# Designing an antibody Fv against a Microbispora rosea cupin

The target was a cupin domain-containing protein from Microbispora rosea, possibly a single domain of it.

Target sequence: MALDVAACADIIHAVGVWQHGPGVSTDTEADEVFVVLRGSATIEVENGPVLDVGPGDVVLMPGGARTVWTVHETLRKVYAVRP

Starting Fv, numbered sequentially along each chain: VH: DVQLQESGPSLVKPSQTLSLTCSVTGDSVSIRIWSWIRKFPGNRLEYMGFVSASGTAHYNPSLKSRISITRDTSKNQYYLDLNSVTTEDTATYYCANGVGYYWGQGTLVTVSA VL: DIVLTQSPATLSVTPGNSVSLSCRASQSIDIGLHWYQQKSHESPRLLIKYASTRFSGIPSRFSGSGSGTDFTLSINSVETEDFGMYFCQQADGSIKTFGGGTKLEIK

Predicted structure:
């Protein structure tokens, strides 16, 4: 069975794993979805919600969102970025 | 609006376990990070630890294995247990959300014989 | 552990005047610093998050500045309701530590 790589490229630009130790950081988010595998963080979206995330949580981030992350316990996520 | 309210005994004897409850309204305990902080006489604040949205807890090393933070999502509450208390544990205890945006009113717990 | 040193310990001011409160971290915490106010018989109230961002509902006379290790809370034209304790808190570590506080009192 062949995978349709072209259809994946239309929906997903990049897939990866990200990890960050405890600390506060700022970011401008890509248009992405991610699943938290381990750890915990609070994500504050500028002019938007404050999210507390932990293992098993699925988060949809609109591209261009400005965020502040407070990582409480080393966080590992799997993400997929849209083109 | 999110509100937090501490409850529990105001007097605990040395060597006993201090047990406090935080009742949360306006938000779900199961989807947030919740913390305990205490303020000693003399205005020193100490962050005691938190329970994550997944139910795991992380504690201040200064409290070693004496502390337990747990939750009951069906009651929308989370709890502090502090074992083997001494008079040095006399403080006002606060519950708060993980980032400290919302705090309870605080409850004074005195540890004395 | 990250130690926060607040100064001065006590600051006396006549209402209408402006003051600055200092918080110094023992290591860089970037912008991971929050400022709280605590009046007598009340719980702490968040004023400034992430060094310089005013929390919702906080009057514009409160402002924060700094990054790294040196942080300042400024109160322009102090009002009578501003007297009380002020604490900084670092959020960069797993365990959030607090400064020893500054008492703002009427001169």
């Amino acid at each position: 069975m062949a995978l349709d790589v072209a259809a994946c490229a239309d929906i997903i630009h990049a897939v990866g794993v990200w990890q960050h130790g405890p600390g506060v950081s700022t970011d401008t988010e890509a248009d992405e979805v991610f699943v938290v595998l381990r750890g915990s963080a609070t994500i504050e979206v500028e002019n938007g919600p404050v999210l507390d995330v932990g293992p098993g949580d699925v988060v949809l981030m609109p591209g261009g969102a400005r965020t502040v992350w407070t990582v409480h316990e080393t966080l590992r996520k799997v993400y997929a970025v849209r083109p | 609006d999110v509100q937090l309210q501490e409850s529990g005994p105001s007097l605990v004897k040395p060597s006993q376990t201090l047990s406090l409850t935080c009742s949360v309204t306006g938000d779900s305990v199961s989807i947030r990070i919740w913390s305990w902080i205490r303020k000693f006489p003399g205005n020193r604040l100490e962050y005691m630890g938190f329970v994550s949205a997944s139910g795991t807890a992380h504690y201040n090393p200064s409290l070693k294995s004496r502390i337990s933070i747990t939750r009951d999502t069906s009651k929308n509450q989370y709890y502090l247990d502090l074992n083997s208390v001494t008079t040095e544990d006399t403080a006002t205890y606060y519950c708060a959300n993980g980032v400290g945006y919302y705090w309870g009113q605080g409850t004074l717990v005195t540890v004395s014989a | 552990d990250i130690v926060l040193t607040q100064s001065p310990a006590t600051l006396s001011v006549t209402p209408g005047n402006s003051v600055s409160l200092s918080c110094r971290a023992s290591q860089s915490i970037d912008i991971g610093l929050h400022w709280y106010q605590q009046k007598s018989h009340e719980s702490p109230r968040l004023l400034i998050k992430y060094a310089s961002t005013r929390f919702s509902g906080i009057p514009s006379r409160f402002s924060g500045s700094g990054s790294g290790t040196d942080f300042t809370l400024s109160i322009n034209s102090v009002e009578t309701e501003d007297f009380g304790m002020y604490f900084c808190q670092q959020a960069d570590g797993s365990i959030k530590t607090f400064g020893g506080g500054t008492k703002l009192e009427i001169k």

All complexes were modeled, so both the structures and the binding outcomes are predictions rather than measurements.

## The CDR loops around target E44, V24 and D52

The first design, VH Y101F + VL Y50V, was predicted to be strongly deleterious relative to the starting baseline. VH Y101 in CDR-H3 had rested against target E44 and hydrogen bonded to it, while VL Y50 in CDR-L2 had covered target V24 and V68 and hydrogen bonded to T70. The mutant could not be docked reliably. Both replacements removed a hydroxyl, and valine also gave up the ring, but the pair left their separate costs unknown.

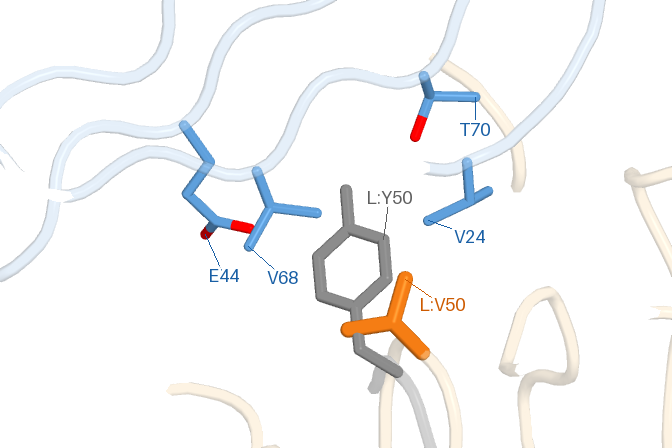
VL Y50V overlaid on the earlier pose near target V24, E44, V68 and T70, with the old side chain gray, the new one orange and target residues blue. Only one of the repeated predictions is pictured each time, with dashes for its possible hydrogen bonds; the description keeps to bonds found in a majority of the models.

VH Y101R + VL D92A came out about neutral in the prediction, and the baseline stayed. Arginine might seem a natural partner for target E44, yet it made no stable contact. In CDR-L3, VL A92 kept the backbone-to-backbone hydrogen bond with target G23 but lost the aspartate's bond to the V24 backbone. VH F50 also slipped off target E73, and VH V99 off T42. The contacts did not explain why these losses were tolerated.

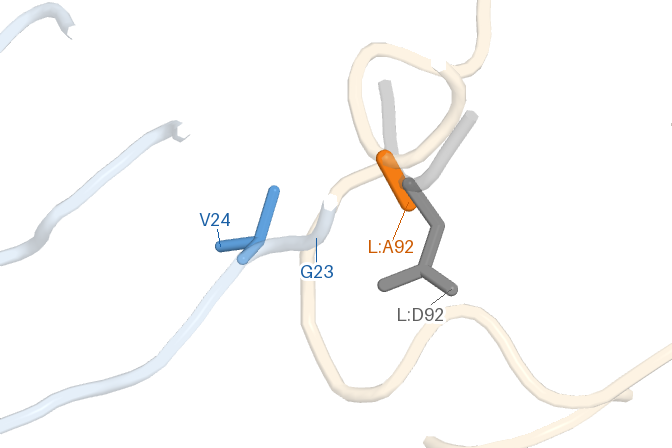
VL D92A beside target G23 and V24.

VH I31R left predicted affinity essentially unchanged and was not kept. Isoleucine and arginine alike only grazed target D52 from this CDR-H1 position, apparently too peripheral for the new charge to form a salt bridge.

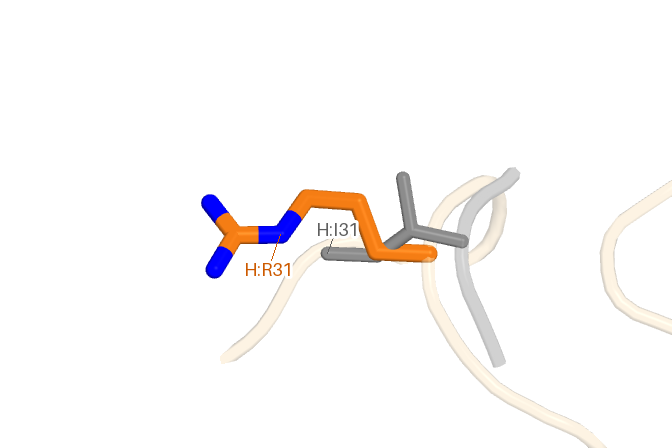
VH I31R, with no target residue close enough to be drawn.

## CDR-H2 and the tyrosine of CDR-H3

With VH F50M + VH Y101W, predicted affinity fell sharply. VH F50 in CDR-H2 had lain against target H72 and E73, and the mutant gave no dependable complex. Flexible methionine may have replaced that flat ring poorly, or tryptophan may have been the wrong shape to engage target E44.

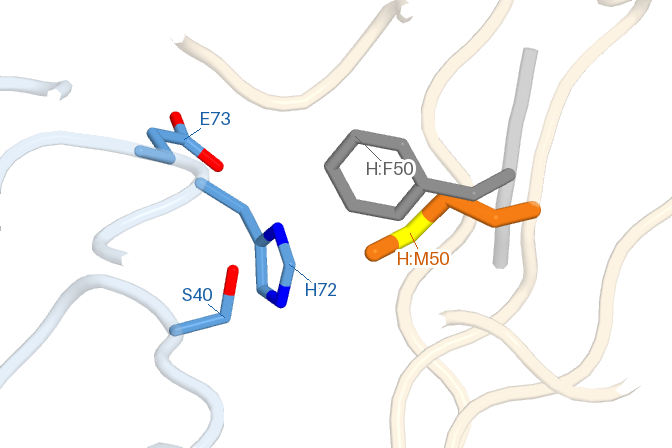
VH F50M near target S40, H72 and E73.

VH F50Y + VH Y101K was also expected to hurt badly. No trustworthy binding mode emerged, although VH position 50 stayed aromatic and lysine offered a charge complementary to target E44. The extra hydroxyl could have crowded target H72 and E73, but losing VH Y101 was an equally plausible cause.

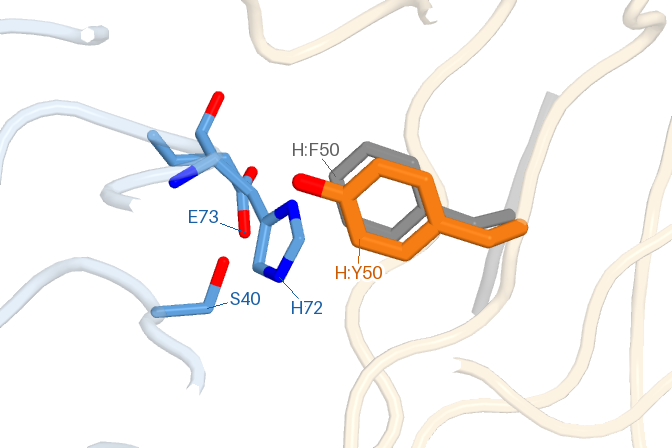
VH F50Y superimposed on the earlier pose near target S40, H72 and E73.

The single mutation VH Y101S caused a large drop in predicted affinity. The model could no longer place the Fv with confidence, and here the position was isolated. Serine has a hydroxyl but probably lacks the reach and surface that tyrosine brought to target E44. Tyrosine was not indispensable in every setting, though, since arginine had been tolerated alongside VL D92A.

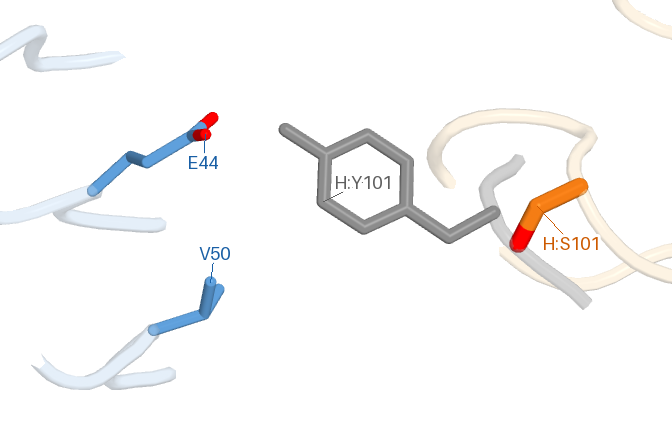
VH Y101S near target E44 and V50.

For VH S52I + VH Y101W, the prediction was heavily deleterious. VH S52 in CDR-H2 had only brushed target S40 and E73, and the mutant's placement was uncertain. Isoleucine may have suited that polar spot poorly. Tryptophan at VH 101, shared with an earlier unfavorable design, was another suspect.

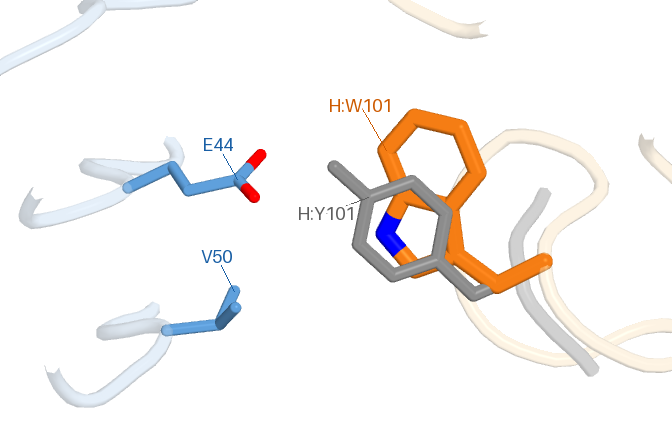
VH Y101W near target E44 and V50.

## The surface around target D52, H72 and E73

VH I33E + VH Y101N was expected to hurt severely. VH I33 in CDR-H1 had nestled against target D52 and H72, with its backbone hydrogen bonded to D52. No reliable complex remained. Glutamate would put a negative charge beside that aspartate, while asparagine would shorten the reach toward target E44, and either could have mattered.

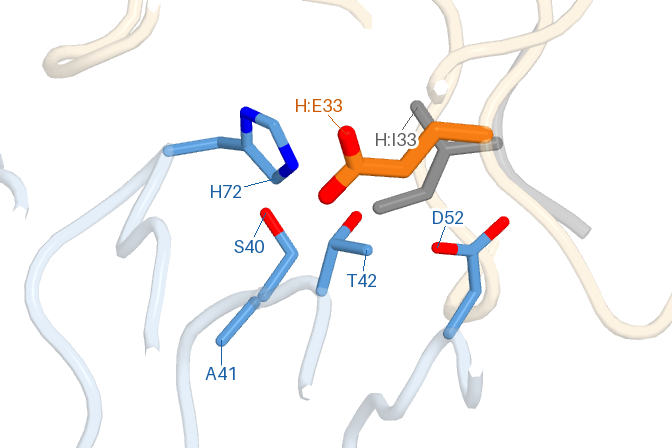
VH I33E laid onto the earlier pose among target S40, A41, T42, D52 and H72.

VH H58K was predicted to be neutral, so the baseline kept its histidine. Both side chains leaned against target E73 from CDR-H2. Lysine gained no salt bridge, another case in which a positive charge near an acid brought no evident benefit.

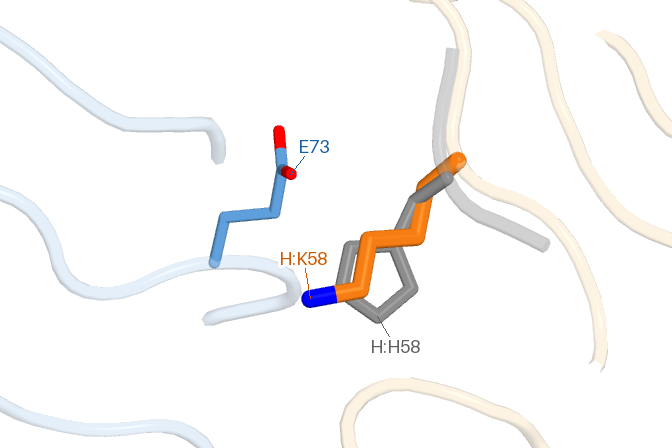
VH H58K beside target E73.

Predicted affinity plunged with VH I33T + VL D92E. The model settled on no convincing arrangement. Threonine kept isoleucine's branching but offered less nonpolar surface to target D52 and H72, and the longer glutamate may have fitted poorly by target G23 and V24. Neither mutation could be blamed alone.

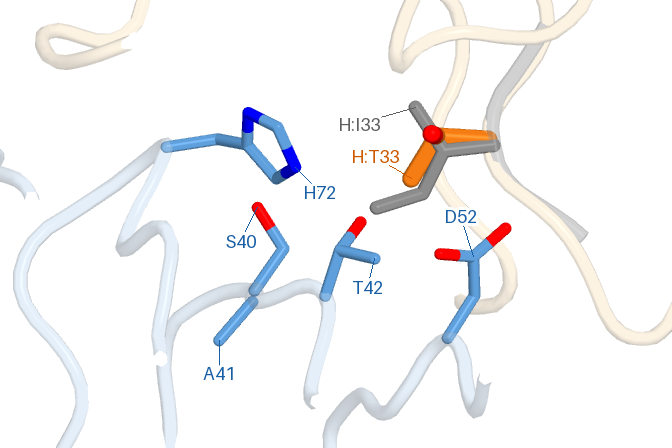
VH I33T overlaid on the earlier pose among target S40, A41, T42, D52 and H72.

VH R32Y + VL S94Q made no appreciable difference to predicted affinity and was set aside. In CDR-H1, VH Y32 traded the arginine's hydrogen bond to the target V50 backbone for contact with D52. In CDR-L3, VL Q94 preserved the bond to the target H72 backbone and also reached P22. Elsewhere, VH S52 gained a hydrogen bond to target E73 and VL I31 met V68, while VH I33 lost its hold on D52. Gains and losses seem to have balanced.

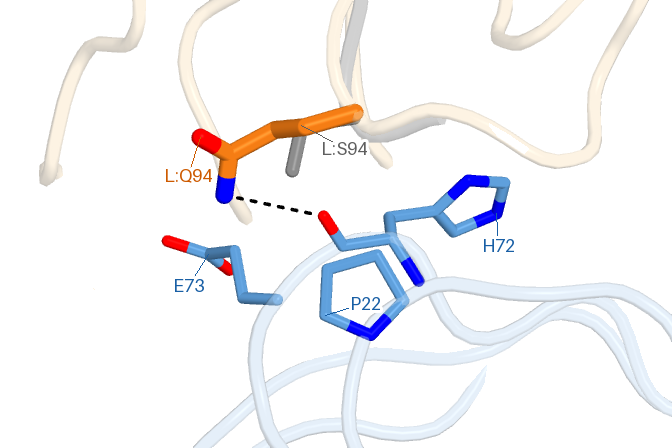
VL S94Q near target P22, H72 and E73.

The combination VH I33E + VL D92V was predicted to be highly deleterious. Its binding mode was unresolved. Valine might have crowded target G23 and V24, but every design that made VH I33 polar had now fared poorly. That suggested a preference for a hydrophobic residue beside target H72, although the position was never changed alone.

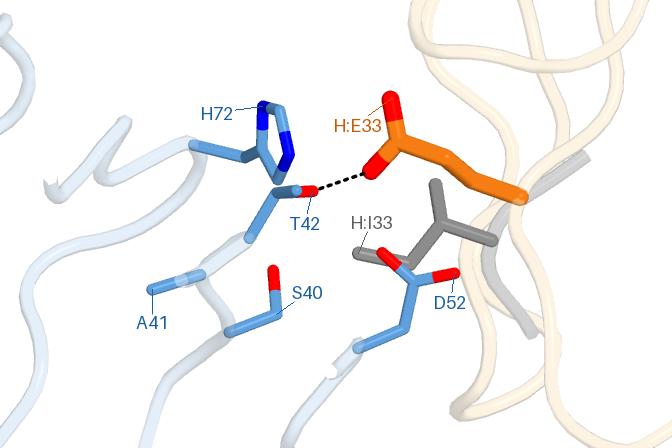
VH I33E among target S40, A41, T42, D52 and H72.

VH F50T + VL G93M was expected to do considerable harm, and it yielded no credible complex. Threonine removed the ring that had covered target H72 and E73. VL G93 had only skimmed target P22, but glycine permits backbone shapes that methionine disfavors, so CDR-L3 may have been disturbed too.

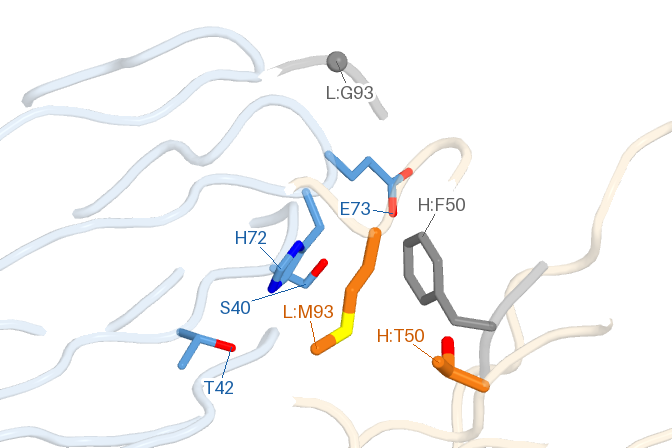
VH F50T + VL G93M, shown with target S40, T42, H72 and E73.

## The light chain near target V24, and CDR-H2 near E73

VL A91L was predicted to be beneficial and became the new baseline. Leucine, like alanine, made only glancing contact with target V24 and T70 from CDR-L3. VH S52 gained a hydrogen bond to target E73, while VH I33 lost its contacts with D52 and VH Y101 kept its bond to E44 without lying against it. The larger side chain may have adjusted how the Fv sat, but the contacts offered no clear explanation.

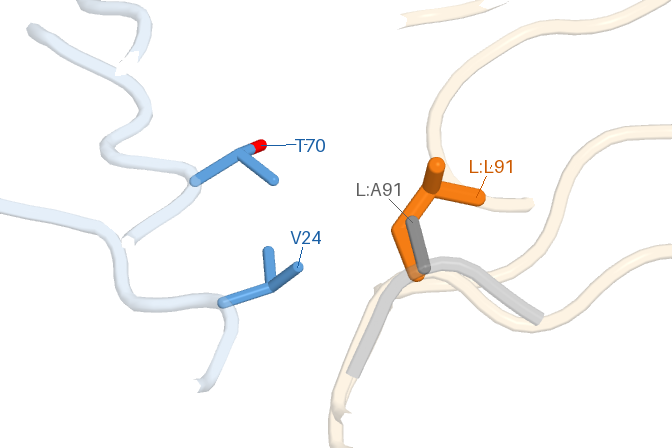
VL A91L near target V24 and T70.

On this baseline, VH S52P + VL G32V sent predicted affinity far down. The mutant could not be positioned reliably. Proline removed the hydroxyl that now bonded to target E73 and would constrain CDR-H2. Valine added bulk in CDR-L1, where VL G32 had passed close to target V24 with little contact.

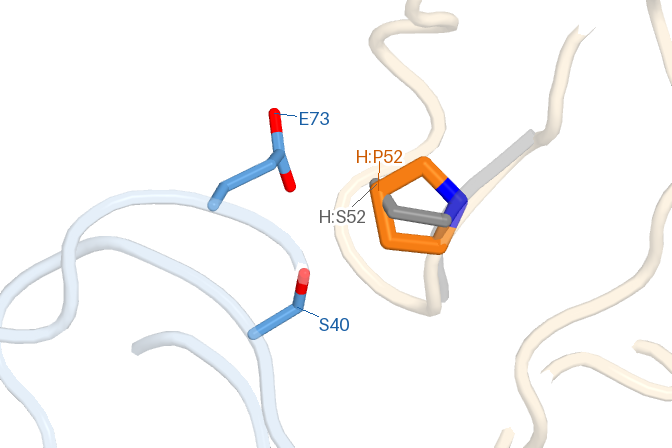
VH S52P near target S40 and E73.

VH S52K + VL G32K was likewise predicted to be very damaging. Lysine could in principle have paired with target E73, but no well-defined complex appeared. Both designs that changed these two positions replaced small residues with larger ones, so limited room at one or both sites was a reasonable inference.

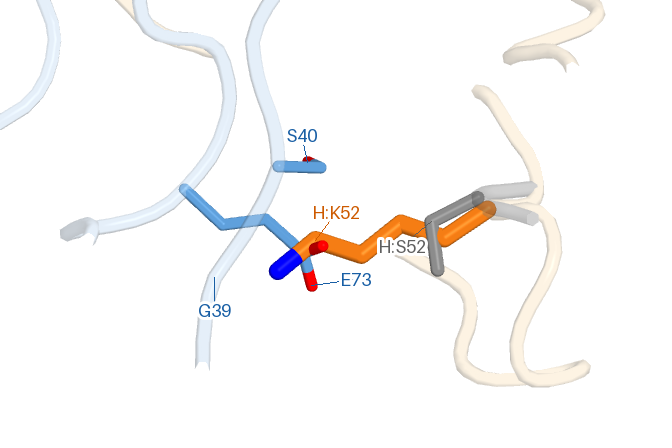
VH S52K placed on the earlier pose near target G39, S40 and E73.

## The heavy-chain loops and the CDR-L3 backbone

Predicted affinity rose with VH S28L + VL D92A, and both mutations joined VL A91L in the baseline. VH position 28 in CDR-H1 made no lasting target contact before or after. VL A92 again held the backbone bond to target G23 and gave up the bond to V24. VH I33 regained its contacts with target D52 and VH Y101 settled back against E44, while VH S52 released E73. The benefit may have come from this indirect reseating, and could not be assigned to either mutation.

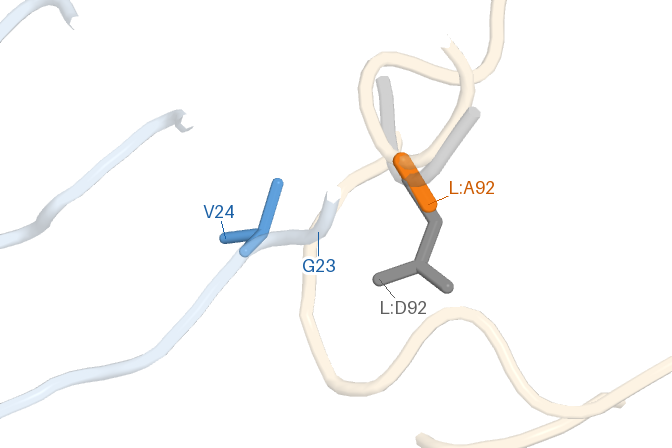
VL D92A next to target G23 and V24.

VH A53T + VH V99I was expected to help, and both were carried forward. In CDR-H2, VH A53 had made no consistent contact, whereas threonine sat against target D52 and hydrogen bonded to the G54 backbone. In CDR-H3, VH I99 kept valine's contact with target T42 and extended to T70. Each added a little bulk where there was apparently room, though their contributions were not separated.

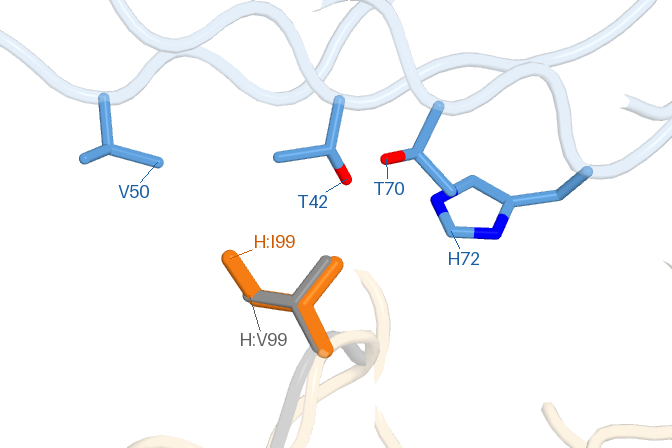
VH V99I among target T42, V50, T70 and H72.

## What this target wants from a binder

The best design was that last one, carrying VH S28L + VH A53T + VH V99I + VL A91L + VL D92A. Its interface was confidently modeled, and its predicted affinity was far above that of the start.

Final Fv: VH: DVQLQESGPSLVKPSQTLSLTCSVTGDLVSIRIWSWIRKFPGNRLEYMGFVSTSGTAHYNPSLKSRISITRDTSKNQYYLDLNSVTTEDTATYYCANGIGYYWGQGTLVTVSA VL: DIVLTQSPATLSVTPGNSVSLSCRASQSIDIGLHWYQQKSHESPRLLIKYASTRFSGIPSRFSGSGSGTDFTLSINSVETEDFGMYFCQQLAGSIKTFGGGTKLEIK

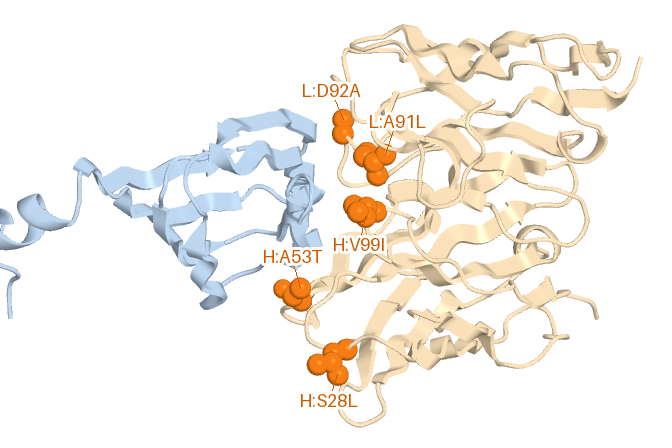
The whole final complex, with the target pale blue, the binder pale orange and side chains that differ from the start as orange spheres.

The predictions favored keeping the aromatic framework of the interface: VH Y101 at target E44, VH F50 over H72 and E73, and VL Y50 across V24, V68 and T70. Only VH Y101 was tested alone, so the case for the others is weaker. Hydrophobic VH I33 appeared to suit target D52 and H72.

Polar contacts surrounded these residues in the final model. VL K49, in the framework, formed a salt bridge with target E44, and VL K96 hydrogen bonded to H72. Neither was varied. VH R32 and VL S94 bonded to the backbones of target V50 and H72, although tyrosine and glutamine were tolerated there together. VL position 92 held target G23 through its backbone, so alanine sufficed.

The favored additions were modest: leucine at VL 91, threonine at VH 53 toward target D52 and G54, and isoleucine at VH 99 over T42 and T70. VH L28 came along without a direct binding role. The predictions argued against serine at VH 101 and, less directly, against polar residues at VH 33, replacing VH F50, or enlarging VH S52, VL G32 and VL G93. Adding arginine or lysine merely because a target acid was nearby never produced a predicted gain.